Mutating a nanobody against a LexA DNA-binding domain protein

The target is a LexA repressor DNA-binding domain-containing protein from unclassified Candidatus Saccharibacteria: MNASPQNPRATKKQHELLSFIDGFIKGNGYGPSYREVMRALEYKSVSTVAAHINSLIAKGYLEKTDTSARSLRMAHMPESEQPHSAWLRQALRQKRTTLRTVDTATSREQVAAIDTVARLFDITL

The starting binder is a nanobody, numbered sequentially along its chain: EVQLVESGGGVVQPGGSLRLSCVASRITLSDRIMAWYRQTPGNQRDWLATISRRGSTIYADSVKGRFTVSRDNAKNTVYLQMNSLRPEDTALYYCRDLRGSYWGQGTLVTVSS

The two are predicted to dock like this:
């Protein structure tokens, strides 16, 4: 099963950064230092890394629990606020919109099924 | 369009070694940051290592010192050298371009006596 190539709201560079951070945390149980990010992803400086990280924190993808090294974490958000939930929300919205242009008993059942799936995953359409 | 094909998996005894290969088509790996992951049944894929475009590597603590990632850009290939294998290393192994969403079918490594 292929994962989404990008979160619709994230740039290619932001997706790369989130993928590295998520992987590092899952593999080690703690967050990478900004110097480790700089080295792995070939950023020019730690201040550039910090700027990108701060942007992702502001967008709700990441958080820091304190100022210590290793405190960077993937944000604990409602399922509908995580990057993969955002992709799923958009896919469900697009399909529901398409089905609503065809007003048949079958298409209405399919819309209801999409709404049911959204409720099961706590996704607001 | 893009394919990543992992190979080199097999059955080995604990303490053994294997080298995995990841060959790409329709993208040039030399301008990509590549990573290796592994997956056991019923679990998410766990990240193992990342190699930058210029060859800098970062490893998960569980494999540091035992696994080595390298790249051969002329062959459009990334390698994972696995030494001192343990039963808990049994998994499907995947490579990935960090910017892309492409996963191959993986290559199975079984570490068993």
């Amino acid at each position: 099963m292929n994962a989404s190539p990008q979160n619709p709201r994230a740039t290619k560079k932001q997706h790369e950064l989130l993928s590295f951070i998520d992987g590092f945390i899952k593999g080690n149980g703690y967050g990478p230092s900004y110097r480790e990010v700089m080295r792995a992803l070939e950023y020019k400086s730690v201040s550039t890394v910090a700027a990108h990280i701060n942007s992702l924190i502001a967008k709700g993808y990441l958080e820091k629990t304190d100022t210590s090294a290793r405190s960077l974490r993937m944000a604990h958000m409602p399922e509908s606020e995580q990057p993969h939930s955002a992709w799923l929300r958009q896919a469900l919205r697009q399909k529901r919109t398409t089905l609503r242009t065809v007003d048949t008993a079958t298409s209405r059942e399919q819309v209801a099924a999409i709404d049911t799936v959204a409720r099961l995953f706590d996704i607001t359409l | 369009e893009v394919q990543l094909v992992e190979s080199g998996g097999g059955v080995v005894q604990p303490g053994g070694s294997l080298r995995l290969s990841c060959v790409a088509s329709r993208i040039t790996l030399s301008d990509r940051i590549m990573a290796w992951y592994r997956q056991t049944p019923g679990n998410q894929r766990d990240w193992l290592a990342t190699i930058s475009r210029r060859g800098s590597t970062i490893y998960a603590d569980s494999v540091k010192g035992r696994f080595t990632v390298s790249r051969d850009n002329a062959k459009n290939t990334v390698y994972l050298q696995m030494n001192s294998l343990r039963p808990e290393d049994t998994a499907l192994y995947y490579c990935r371009d960090l910017r892309g969403s492409y996963w191959g079918q993986g290559t199975l490594v079984t570490v068993s006596s």

All structures and binding effects are computed, not measured.

The first round makes Ser52Tyr in the binder's CDR2, where the serine hydrogen-bonds to target Glu42. The mutation presumably makes the binder far inferior to the starting design, which remains the baseline. No reliable complex emerges, suggesting that a large ring does not fit here.

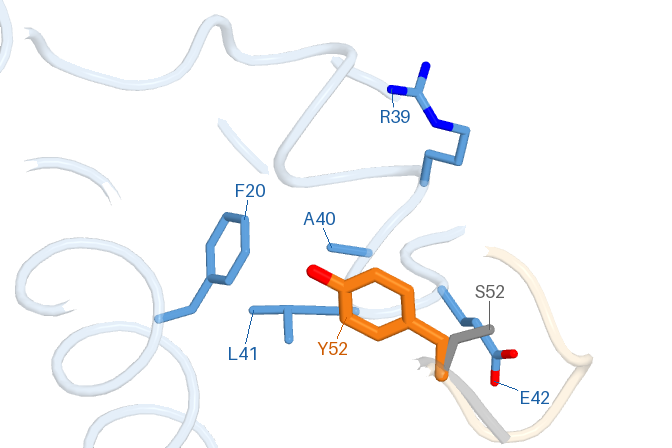
Ser52Tyr overlaid on the earlier pose near target Glu42, with the old side chain gray, the new one orange and target residues blue. Only one of the repeated predictions is pictured each time, with dashes for its possible hydrogen bonds; only those that persist from model to model count as bonds in the text.

Thr50Ile + Ser52His + Arg96Asn alters the binder's contacts with target Phe20 and Glu42, and a marginal one with His15 and Ser19. Calculations indicate that it strongly disfavors complex formation. The pose is uncertain, and the ring at position 52 is only one possible cause.

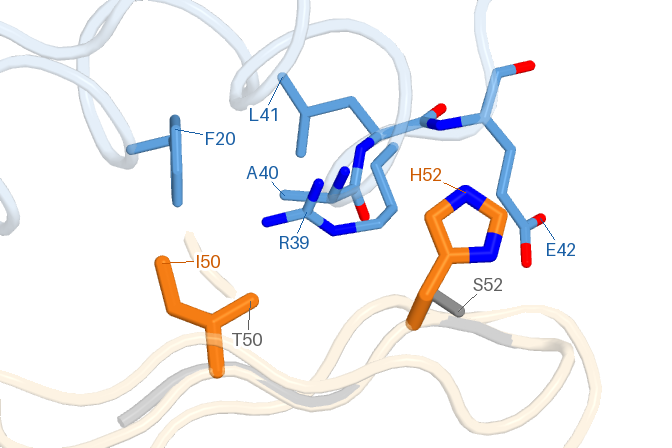
Thr50Ile and Ser52His overlaid on the earlier pose near target Phe20 and Glu42.

Ser52Tyr + Leu98Phe + Gly100Glu adds to the tyrosine two mutations in CDR3, where Leu98 grazes the target around Glu16 and Phe20, and Gly100 grazes His15. Predicted affinity falls sharply, with no dependable pose. Tyr52 alone does as much, so little is learned about its companions.

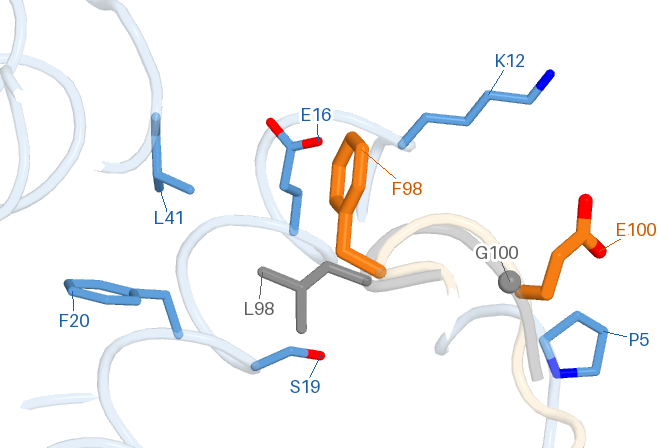
Leu98Phe and Gly100Glu overlaid on the earlier pose near target Glu16 and Phe20.

Consider Ile33Val + Ser52Glu + Leu98Ile, which changes Ser52, Leu98 and the CDR1 residue lying against target Leu41. It greatly worsens modelled binding and leaves the placement unresolved. A glutamate facing target Glu42 may be repelled, although this is not tested alone.

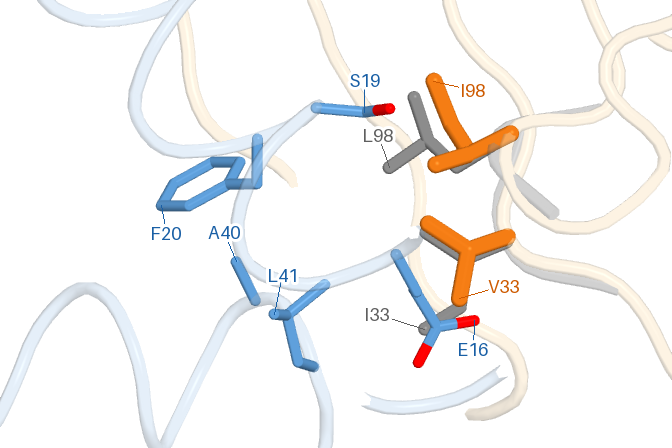
Ile33Val and Leu98Ile overlaid on the earlier pose near target Phe20 and Leu41.

Leu98Trp + Arg99Gly + Tyr102Ile remodels CDR3, where Arg99 forms a salt bridge with target Glu16 and Tyr102 has no steady contact. The binder presumably becomes much weaker. Without a trustworthy pose, both crowding by tryptophan and loss of the side chain at 99 remain possible explanations.

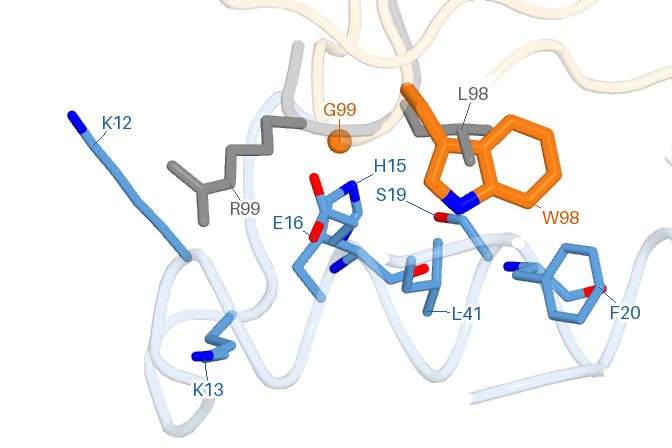
Leu98Trp and Arg99Gly overlaid on the earlier pose near target Lys12, Glu16 and Phe20.

Ile33Ser + Arg54Asn + Arg99Lys replaces the binder's contact with target Leu41 and the arginines paired with Glu42 and Glu16. Calculations strongly disfavor this complex and cannot settle its geometry. Disturbing several anchors at once may be too much.

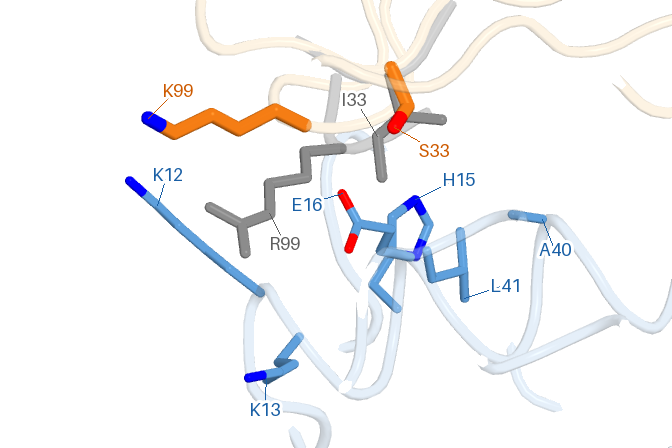
Ile33Ser and Arg99Lys overlaid on the earlier pose near target Glu16 and Leu41.

Arg54Tyr singles out a CDR2 residue that holds target Glu42 through a salt bridge and a backbone hydrogen bond. The mutation is predicted to reduce affinity. Tyrosine keeps the backbone bond and binder Arg99 now reaches target Lys12, but the salt bridge is gone, which probably accounts for the loss.

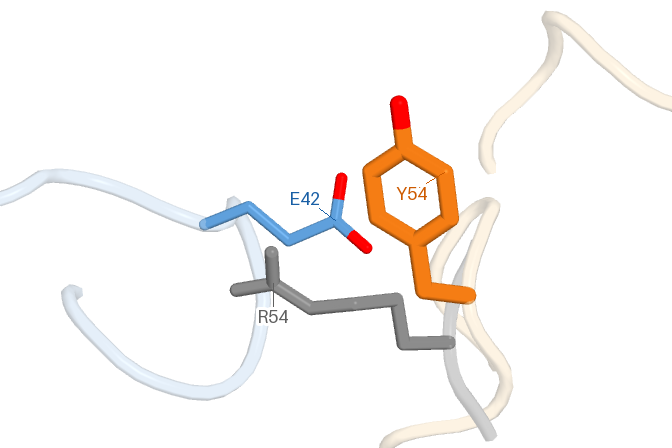
Arg54Tyr beside target Glu42.

Next comes Tyr59Asn, at a CDR2 residue that only brushes target Asn28. It leaves modelled binding about the same, and the starting design stays as the baseline. The asparagine makes no steady contact, so the ring seems to contribute little.

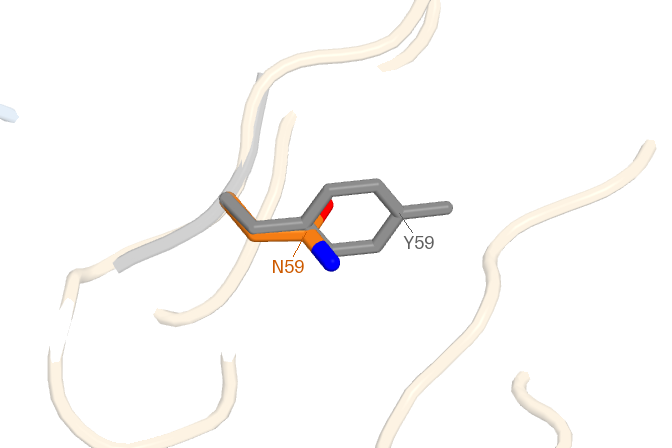
Tyr59Asn, with the old binder overlaid on the new pose and no target residue near enough to draw.

In Arg54Lys + Ile58Asp + Ser101Leu, Arg54 pairs with target Glu42, Ile58 rests against Phe20, Phe24 and Glu36, and Ser101 lacks a steady partner. The variant is presumably far inferior to the baseline. No credible pose is found, perhaps because aspartate suits neither aromatic neighbors nor a nearby glutamate.

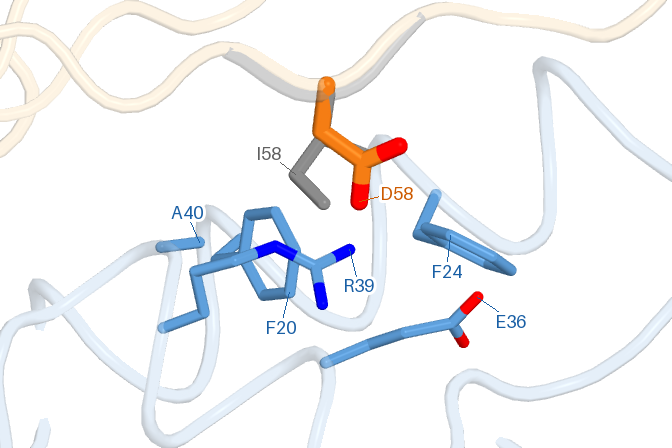
Ile58Asp overlaid on the earlier pose near target Phe20, Phe24 and Glu36.

Ser56Asn lengthens a CDR2 side chain that scarcely reaches target Arg39. Calculations indicate that it favors complex formation, and it becomes the baseline. The asparagine lies against Arg39 and hydrogen-bonds to its backbone, so added polar reach is the likely benefit.

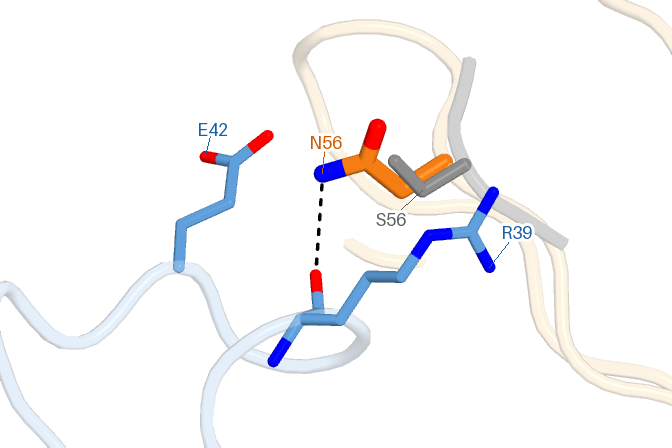
Ser56Asn beside target Arg39 and Glu42.

Ile33Thr + Ile58Phe + Arg99Leu follows. In the baseline, Ile33 touches target Glu16 and Leu41, Ile58 touches Phe20 and Phe24, and Arg99 pairs with Glu16. The combination enhances predicted affinity and is carried forward. Thr33 hydrogen-bonds to the backbone of target Ala40 while still touching Leu41. Phe58 spans Phe20, Glu36, Arg39 and Ala40, and Leu99 lies along Lys12, Lys13 and Glu16, whose side chains have nonpolar stems. Binder Asn56 gains a further bond to Arg39, while Asp61 loses its bond to target Tyr30. Together, the new contacts appear to outweigh the lost salt bridge.

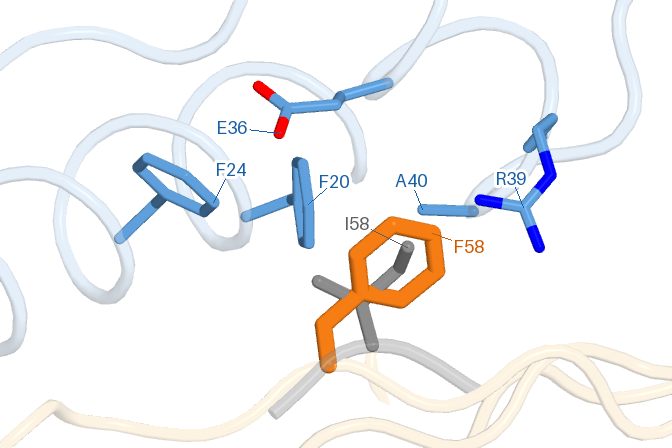
Ile58Phe among target Phe20, Phe24, Glu36, Arg39 and Ala40.

Consider Ser52Ile + Asn56Gln + Leu99Trp, which enlarges the residues facing target Ala40 and Glu42, Arg39, and the patch around Lys13, respectively. Modelled binding becomes far worse, with no reliable pose. Crowding is plausible, especially given the earlier results at position 52.

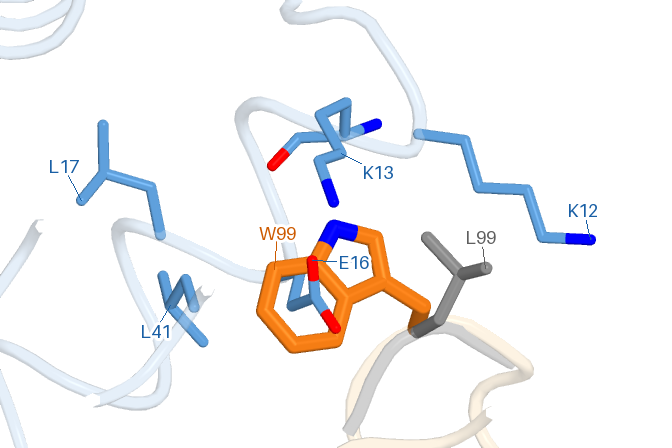
Leu99Trp overlaid on the earlier pose near target Lys12, Lys13 and Glu16.

Phe58His changes only the ring seated among target Phe20, Glu36, Arg39 and Ala40. It presumably leaves the binder far weaker than the baseline. The complex is no longer well defined, which suggests that a smaller, polar ring cannot replace a hydrophobic one here.

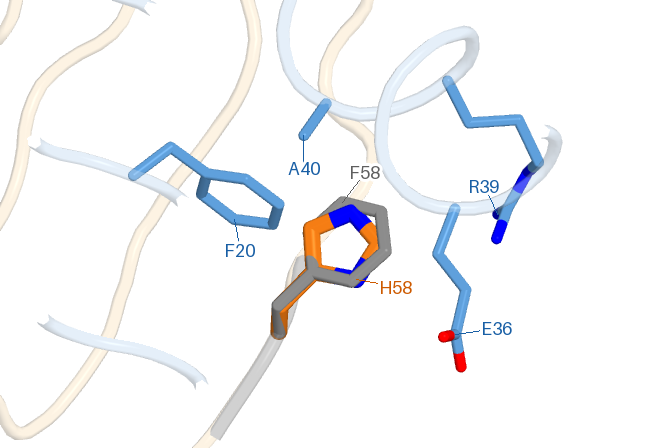
Phe58His overlaid on the earlier pose near target Phe20 and Arg39.

Thr33Ile restores the original residue in place of the threonine that meets target Ala40 and Leu41. Calculations indicate that this strongly disfavors complex formation. Isoleucine still touches Leu41 but cannot bond to Ala40, and the pose shifts. The binder gains bonds to target Glu16 and Tyr30 but loses backbone hydrogen bonds at Gly27 and Asn28. The threonine's hydroxyl therefore seems to help hold this baseline in position.

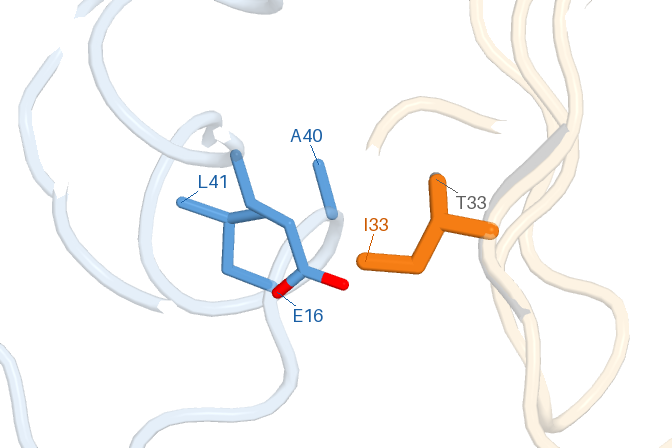
Thr33Ile near target Ala40 and Leu41, with the old binder overlaid on the new pose.

Thr33Tyr puts a ring at the same contact with target Ala40 and Leu41. Predicted affinity drops steeply, and no dependable pose remains. Tyrosine has a hydroxyl too, but probably carries it too far out, on too bulky a side chain.

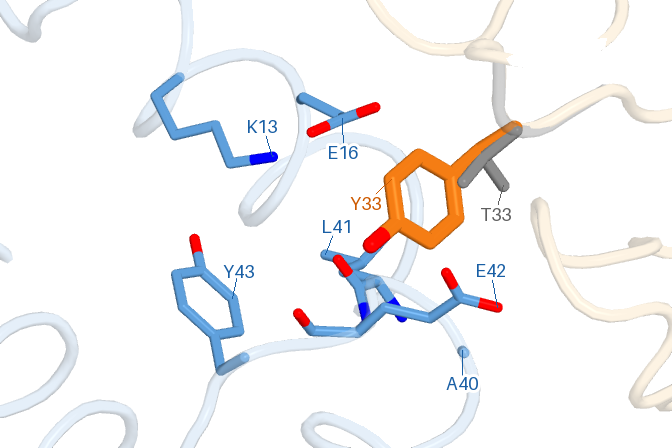
Thr33Tyr overlaid on the earlier pose near target Ala40, Leu41 and Tyr43.

Leu29Ile + Asn56Ser + Ser101Asn changes the residue bonded to the backbone and side chain of target Arg39, along with CDR1 and CDR3 residues lacking steady contacts. It improves modelled binding and becomes the baseline. Ser56 keeps a hydrogen bond to Arg39, Asn101 reaches target His15, and Ile29 makes no steady contact, while binder Arg53 loses its backbone bond to Glu42. The His15 contact may help, but the contacts do not clearly explain the gain.

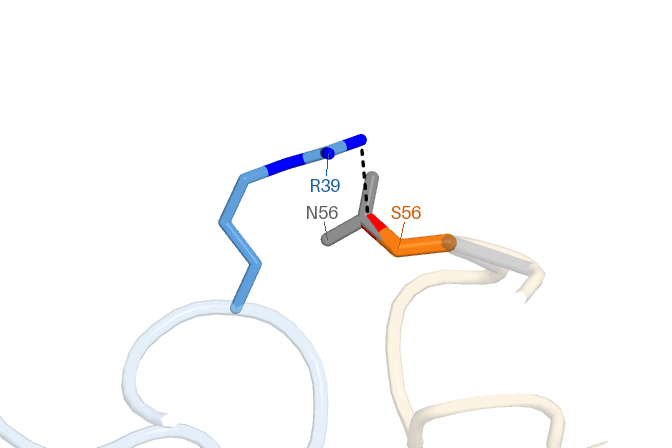
Asn56Ser beside target Arg39, with the old binder overlaid on the new pose.

Arg53Ile + Arg54Lys + Arg96Asn replaces the arginines lying against target Glu42 and the one now hydrogen-bonded to Ser19. The variant is presumably far inferior to the baseline. Ile53 and Lys54 still meet Glu42, but Asn96 loses Ser19, the pose shifts, and binder Leu99 leaves target Lys13. The lost bond and reduced positive charge could both contribute.

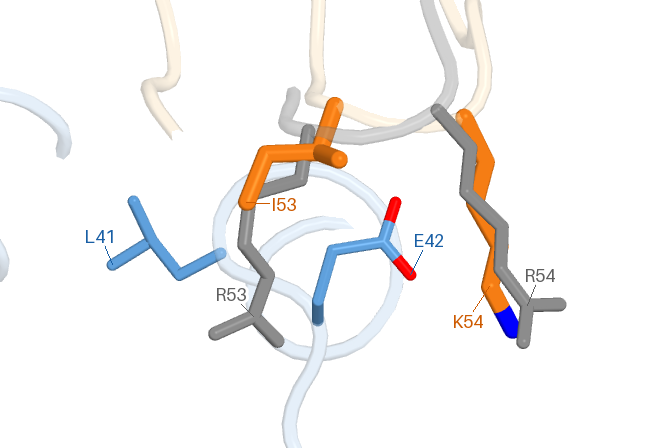
Arg53Ile and Arg54Lys beside target Leu41 and Glu42.

The best design overall carries Leu29Ile + Ile33Thr + Ile58Phe + Arg99Leu + Ser101Asn, with position 56 back at serine. It has a confidently modelled interface and is predicted to bind far better than the starting nanobody.

Its sequence is: EVQLVESGGGVVQPGGSLRLSCVASRITISDRTMAWYRQTPGNQRDWLATISRRGSTFYADSVKGRFTVSRDNAKNTVYLQMNSLRPEDTALYYCRDLLGNYWGQGTLVTVSS

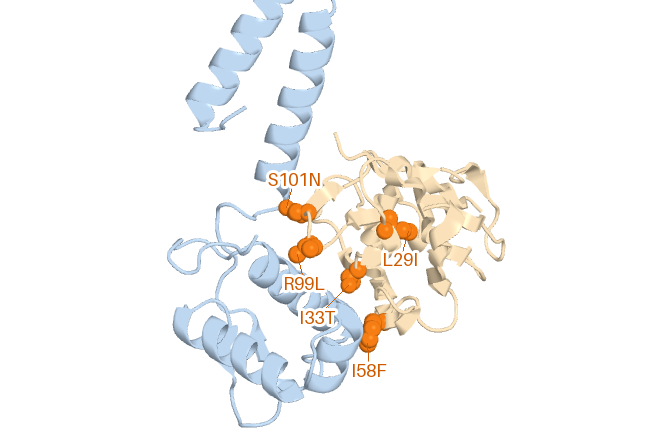
The final complex, with the target pale blue, the binder pale orange and side chains that differ from the start as orange spheres.

The predictions favor a binder that combines compact polar residues with hydrophobic cover around target Phe20 and the stretch from Arg39 to Glu42. Threonine at binder position 33 bonds to the Ala40 backbone, serine at 52 bonds to Glu42, and phenylalanine at 58 covers Phe20 and its neighbors. Single mutations support all three choices. Position 56 suits a small polar residue, serine or asparagine, that can bond to Arg39. Arginine is preferred to tyrosine at 54, although its salt bridge is absent from the final model.

With less direct evidence, the predictions also favor keeping binder Arg53 beside target Glu42, Arg96 beside Ser19, Leu98 and Leu99 around Glu16, and Asn101 against His15. The untested framework residues Trp47, Ala60, Asp61 and Lys64 meet the target between Gly23 and Asn28. The changes to avoid are bulk at 33 or 52, loss of the hydroxyl at 33, and a polar residue at 58. Acidic side chains facing target Glu36 or Glu42 also look unpromising, though they are tried only in combination.